# Substitutions in a minibinder against a bacterial HORMA domain protein

A phenylalanine in a surface loop offers an aromatic ring to any partner approaching this site on the target, a bacterial HORMA domain-containing protein from Xanthomonas. Nearby lie a short helical stretch and strands bearing both polar and nonpolar side chains. The structures and effects described here are all computational predictions, and none has been confirmed by experiment.

Target sequence: MTSTDSPSASTPELSADEIGKRFLKLIGALKSSSDLSPERVNEVVGVRLEHFNAILGQRVESFAYSQLLGGDWSYEIQYLPAAAMRSPGVSLNFVHKSDRYAAMTDICQLSFEDYHNAMKAMGFGDAPNYGELGQLIDWRYHKDGMTVSIASRPEVTALDGKKYRACVTSISTVNE

Starting binder, 70 residues: MSEERRRLIGQRAILTAIKEELRAEGLKPSRFTDEELKQYIRNFFDENGIDDPEELIETLGLDEIKEYLR

In the starting model, the binder's first helix lies across the site. Its Arg6 forms a salt bridge with target Glu50, its Arg5 and Arg12 pair with target Glu76, and its Ile9 rests against target Phe52. Farther along, binder Glu20 and Arg23 reach target Asn175. Each variant is made from the best design so far and compared with it.

## T16E and R70W

The variant combining T16E and R70W is predicted to bind far more weakly and is set aside. Binder Thr16, in the first helix, originally touches target Leu80, while the terminal Arg70 lies against target Ile137. The variant has no reliable modelled placement. A carboxylate beside leucine could be costly, as could a rigid indole replacing a flexible chain, but the two effects cannot be separated.

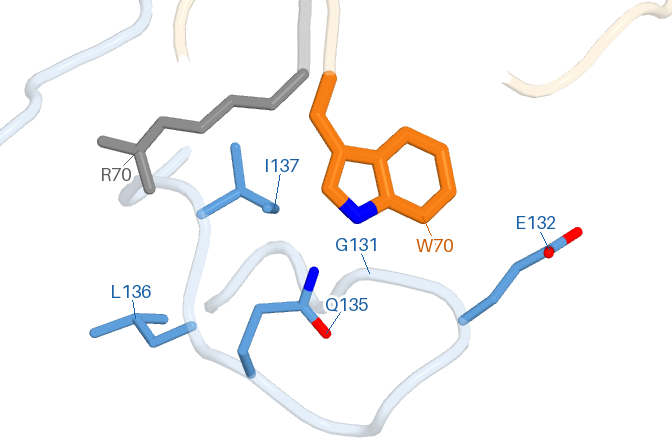
The R70W substitution near target Glu132, Leu136 and Ile137, with the old side chain gray, the new one orange and target residues blue. Throughout, dashed lines are the polar contacts of just the one model drawn; the text counts only contacts that most of the models share.

## I9E and D51N

Predicted binding is much weaker with I9E and D51N, so neither is kept. Binder Ile9 sits against target Phe52, Ala64 and Glu76, whereas Asp51, in a binder loop, only grazes target Leu56. No convincing arrangement emerges for the variant. Placing a negative charge between an aromatic ring and another glutamate is the likelier problem, although D51N may contribute.

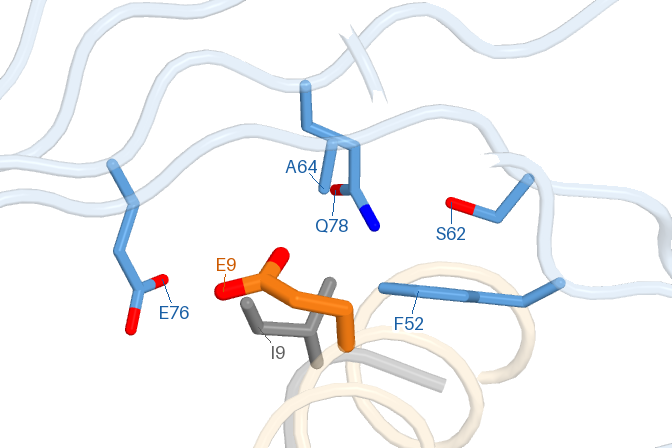
I9E, with the variant laid onto the earlier design's pose, among target Phe52, Ser62, Ala64, Glu76 and Gln78.

## E21A and E67K

Together, E21A and E67K reduce predicted binding and are dropped. Shortening binder Glu21 removes its contact with target Met85. In the fourth helix, binder Glu67 has no consistent partner; its replacement lysine hydrogen-bonds to target Tyr101 but also lies against target Arg100. Either the lost packing or the meeting of positive charges could outweigh the new bond.

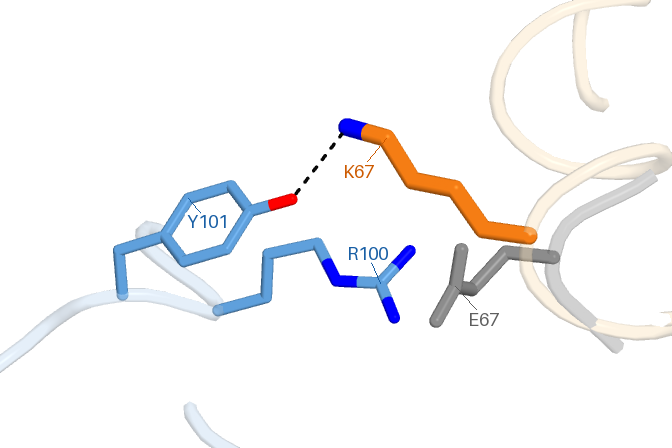
The E67K substitution beside target Arg100 and Tyr101.

## R12K

R12K leaves predicted binding essentially unchanged. Like the arginine it replaces in the binder's first helix, lysine forms a salt bridge with target Glu76, and nearby contacts rearrange somewhat. Either long, positively charged side chain appears able to serve here. With no advantage to the exchange, Arg12 stays.

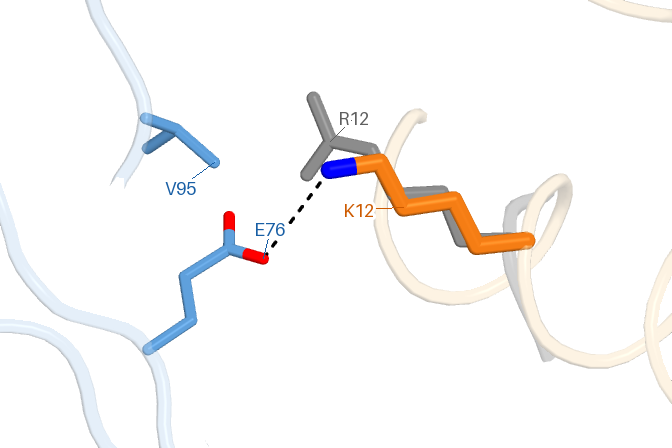
The R12K substitution with target Glu76 and Val95.

## R12L

R12L is predicted to destabilize the complex severely and is discarded. Leucine cannot reproduce the salt bridge from binder Arg12 to target Glu76, and the binder no longer settles into a dependable position. Read alongside the tolerated lysine, this single substitution suggests that a positive charge reaching Glu76 is an important anchor.

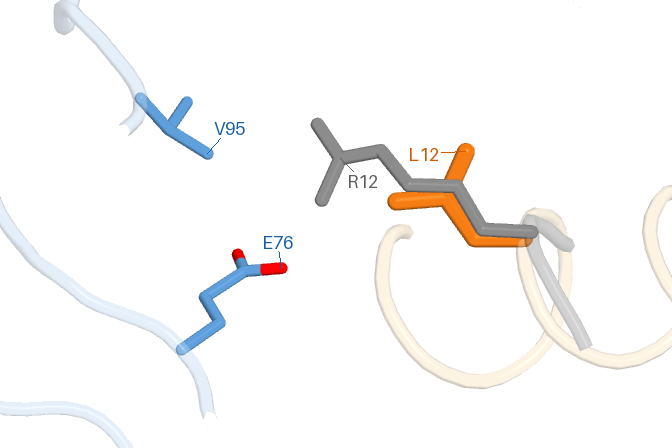
The R12L substitution with target Glu76 and Val95.

## Q11E

The Q11E variant is a poorer predicted binder, so Gln11 remains. Neither glutamine nor glutamate at this position in the binder's first helix touches the target consistently, yet the variant docks differently. Local contacts do not explain the loss.

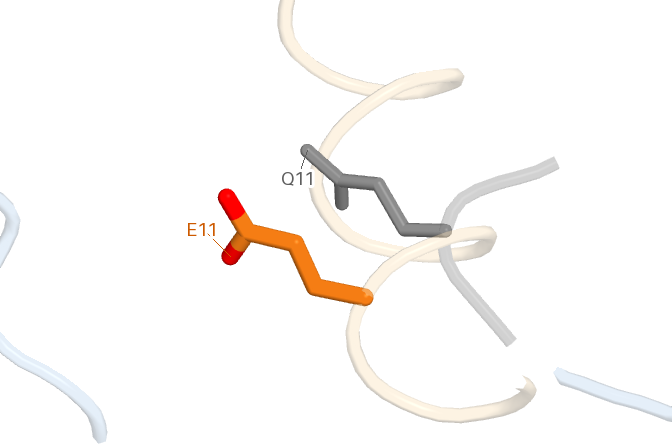
Q11E, with the old binder laid onto the new pose and no target residue close enough to be drawn.

## G10D and E20T

With G10D and E20T, predicted binding is weaker, and the starting design is retained. Binder Gly10 lightly brushes target Gln58. Binder Glu20 lies against target Arg86 and hydrogen-bonds to both the side chain and backbone of target Asn175. The variant's placement is uncertain. Threonine may be too short to maintain those bonds, or aspartate may crowd a space that glycine leaves open.

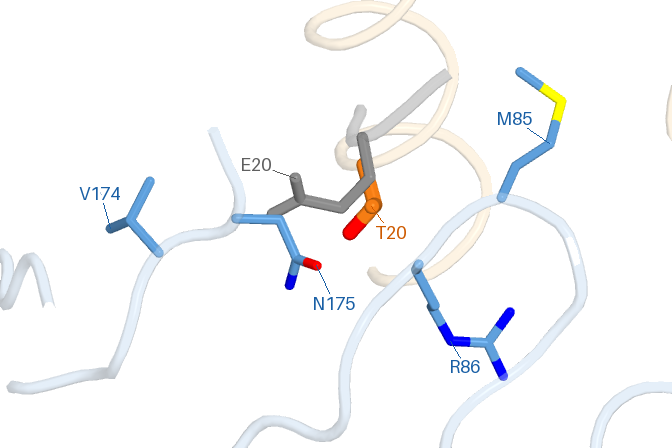
The E20T substitution near target Met85, Arg86, Val174 and Asn175.

## I9T

I9T is predicted to bind far more tightly and becomes the best design so far. Threonine keeps the contacts that binder Ile9 makes with target Phe52 and Glu76. It gives up the contact with target Ala64 and a backbone hydrogen bond to target Gln78, but gains a hydrogen bond to Glu76.

Other binder residues also engage: Arg12 packs against target Glu76, Thr16 hydrogen-bonds to target Gln78, and Glu20 meets target Leu80. The smaller side chain may let the whole helix seat better, so the gain need not come from its hydroxyl alone.

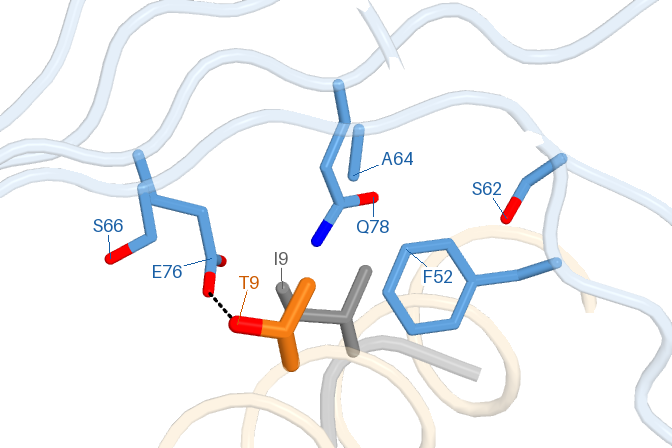
The I9T substitution among target Phe52, Ser62, Ala64, Ser66, Glu76 and Gln78.

## R23S and E67T

Adding R23S and E67T to the Thr9 design greatly reduces predicted binding, and both are rejected. Binder Arg23 hydrogen-bonds to the backbones of target Met85 and Asn175, whereas serine scarcely reaches Asn175. Binder residue 67 touches target Arg100 as either glutamate or threonine, though threonine offers no complementary charge. Binder Arg5 also loses its packing against target Ser66. The missing arginine bonds are a plausible cause, but R23S is not tested alone.

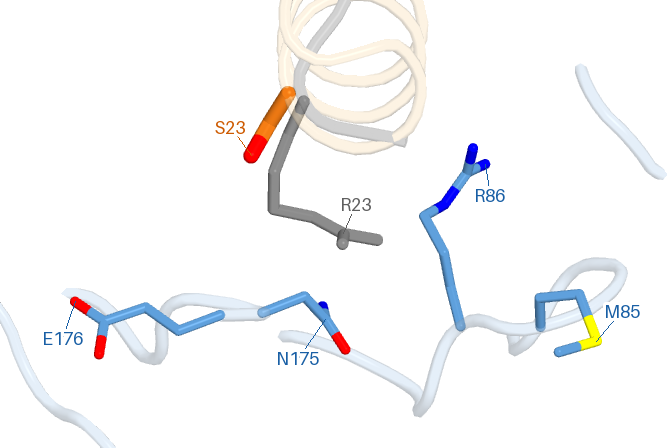
The R23S substitution near target Met85, Arg86, Asn175 and Glu176.

## R6A and F44L

The R6A and F44L variant is a much poorer predicted binder and goes no further. Binder Arg6 pairs its charge with target Glu50 and lays its chain against target Phe52. Binder Phe44, in the second helix, touches target Val60. Both substitutions shrink a contacting side chain, and the resulting complex cannot be modelled with confidence. Either loss could be responsible.

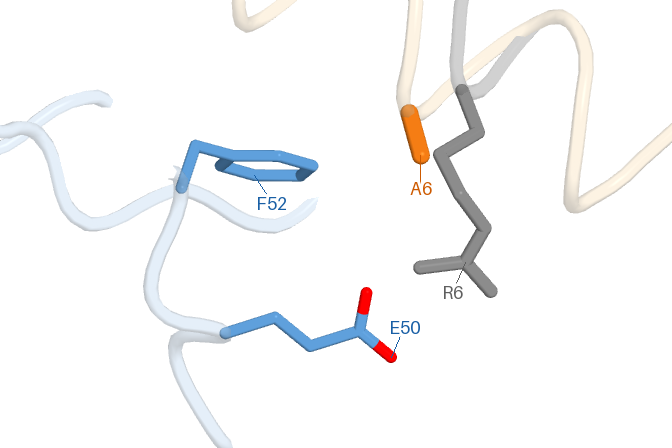
The R6A substitution beside target Glu50 and Phe52.

## A24S and G49E

Predicted binding is about the same after A24S and G49E, and the Thr9 design stands. Binder Ala24 rests on target Met85, which serine touches only lightly. Gly49, in a binder loop, skims target Arg59, but glutamate finds no lasting partner there. Placing opposite charges in the same neighborhood does not guarantee a salt bridge.

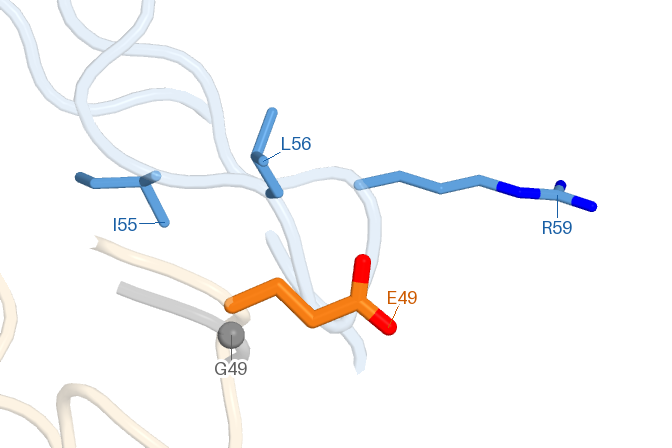
The G49E substitution near target Ile55, Leu56 and Arg59.

## G49T

G49T probably weakens predicted binding and is not adopted. Where binder Gly49 grazes target Arg59, threonine makes faint contact with target Gly57, Gln58 and Arg59. Elsewhere, binder Arg23 loses its bond to the target Met85 backbone and approaches the like-charged target Arg140. Since glutamate is tolerated in the A24S and G49E variant, any penalty may reflect threonine's branched shape more than a need for glycine.

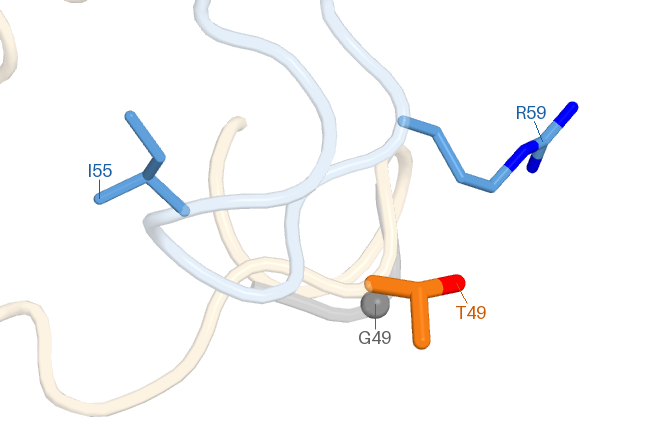
The G49T substitution near target Ile55 and Arg59.

## E4F

E4F sharply reduces predicted binding, so Glu4 is kept. Neither side chain at this early position in the binder's first helix makes a persistent target contact. The changes occur elsewhere: binder Met1 leaves target Glu50, binder Glu20 leaves target Leu80, and binder Arg23 trades its bond to target Met85 for proximity to target Arg140. Some new contacts form too, and why the penalty is so large is unclear.

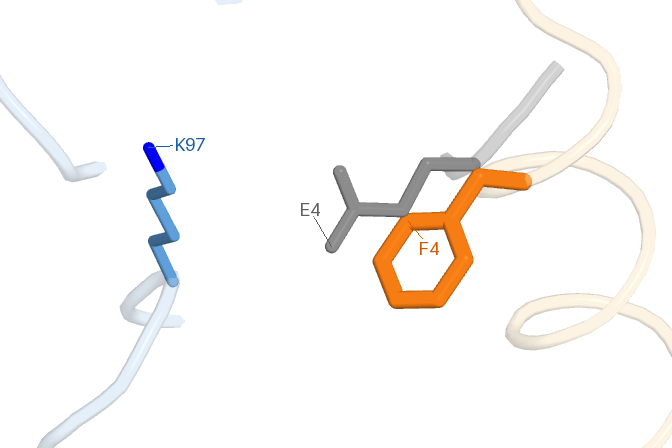
The E4F substitution with target Lys97.

## E4A and E47W

Combining E4A with E47W is predicted to destabilize the complex, and neither is carried forward. Binder Ala4, like Glu4, has no regular target partner. In the second helix, binder Glu47 is barely in reach of target Arg59, while Trp47 makes a backbone hydrogen bond to it, an interaction that does not require an indole. Binder Arg23 again drifts from target Met85 toward Arg140. Both substitutions remove negative charge, but their individual effects are unresolved.

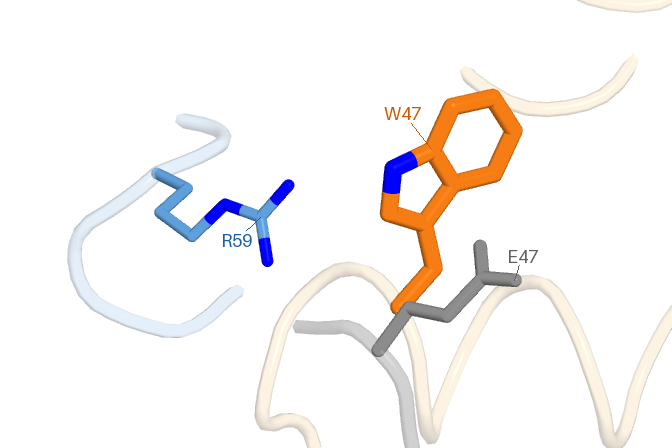
The E47W substitution beside target Arg59.

## R5D and R23E

The variant carrying R5D and R23E is predicted to bind much more weakly and is abandoned. In the Thr9 design, binder Arg5 hydrogen-bonds to target Ser66; aspartate loses that contact. Binder Glu23 gains a salt bridge with target Arg140, but lacks arginine's backbone bonds to target Met85 and Asn175 and sits near the negative target Glu176. The binder shifts, and its Arg12 loses packing against target Glu76. The new ion pair apparently cannot repay the combined losses.

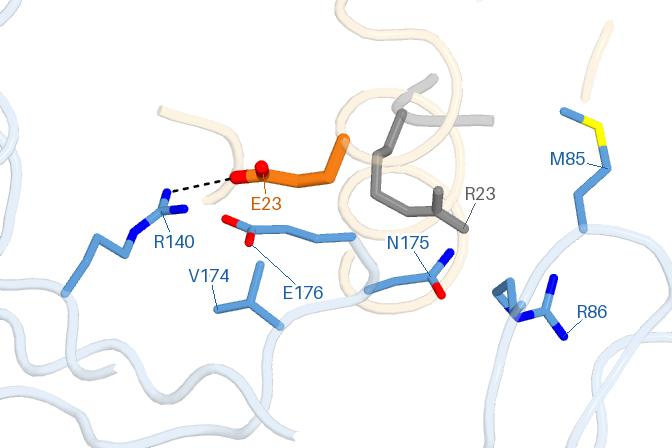
The R23E substitution among target Met85, Arg86, Arg140, Val174, Asn175 and Glu176.

## T9V and A13L

Predicted binding is stronger with T9V and A13L, and both are kept. Valine, similar in shape to binder Thr9, preserves packing against target Phe52 and Glu76 without the hydrogen bond. One helical turn away, binder Ala13 only brushes target Ser62 and Gln78, whereas leucine fits against these and target Phe52, Leu56 and Ala64. Binder Arg6 also gains a bond to the target His51 backbone. Filling this partly nonpolar space plausibly drives the improvement, although neither substitution is isolated.

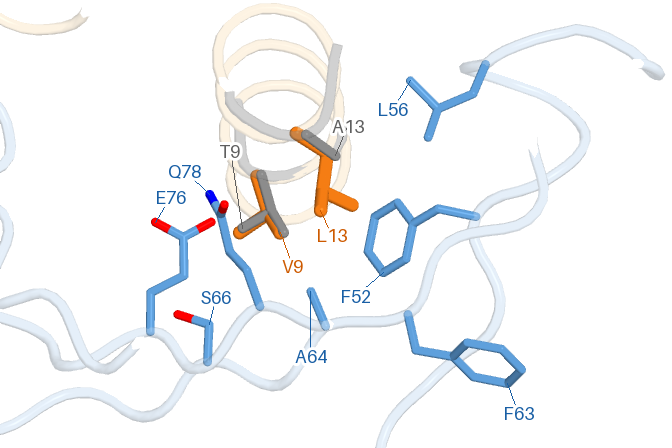
The A13L and T9V substitutions among target Phe52, Leu56, Phe63, Ala64, Ser66, Glu76 and Gln78.

## The final design

The design with Val9 and Leu13 is the best overall. It differs from the start only by I9V and A13L, has a confidently modelled interface and is predicted to bind far more tightly.

Final sequence: MSEERRRLVGQRLILTAIKEELRAEGLKPSRFTDEELKQYIRNFFDENGIDDPEELIETLGLDEIKEYLR

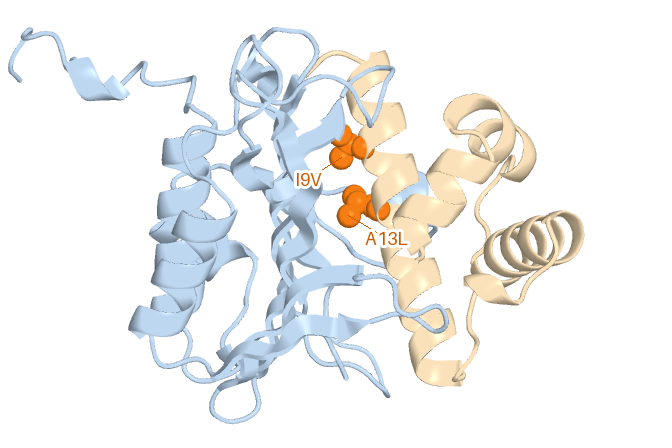
The whole final complex, with the target pale blue, the binder pale orange and side chains that differ from the start as orange spheres.

## What the predictions favor

The predictions favor a helix that fits closely around target Phe52. Binder position 9 suits a compact branched side chain, threonine or valine, and the best combination pairs valine with a leucine at 13 that reaches target Leu56 and Ala64. Position 12 needs a positive partner for target Glu76, with arginine and lysine performing alike.

Polar contacts flank this center. Binder Arg5 meets target Ser66, Arg6 meets target Glu50, Thr16 meets target Gln78, and Glu20 and Arg23 engage target Asn175 and the Met85 backbone. These side chains appear worth preserving, although that evidence comes from paired substitutions.

The changes to avoid are loss of the charge at binder position 12 and, less certainly, acidic residues at 5, 9, 16 or 23 and a positive charge facing target Arg100. Binder Glu4 and Gln11 also deserve caution, since replacing them can weaken predicted binding even though neither steadily touches the target.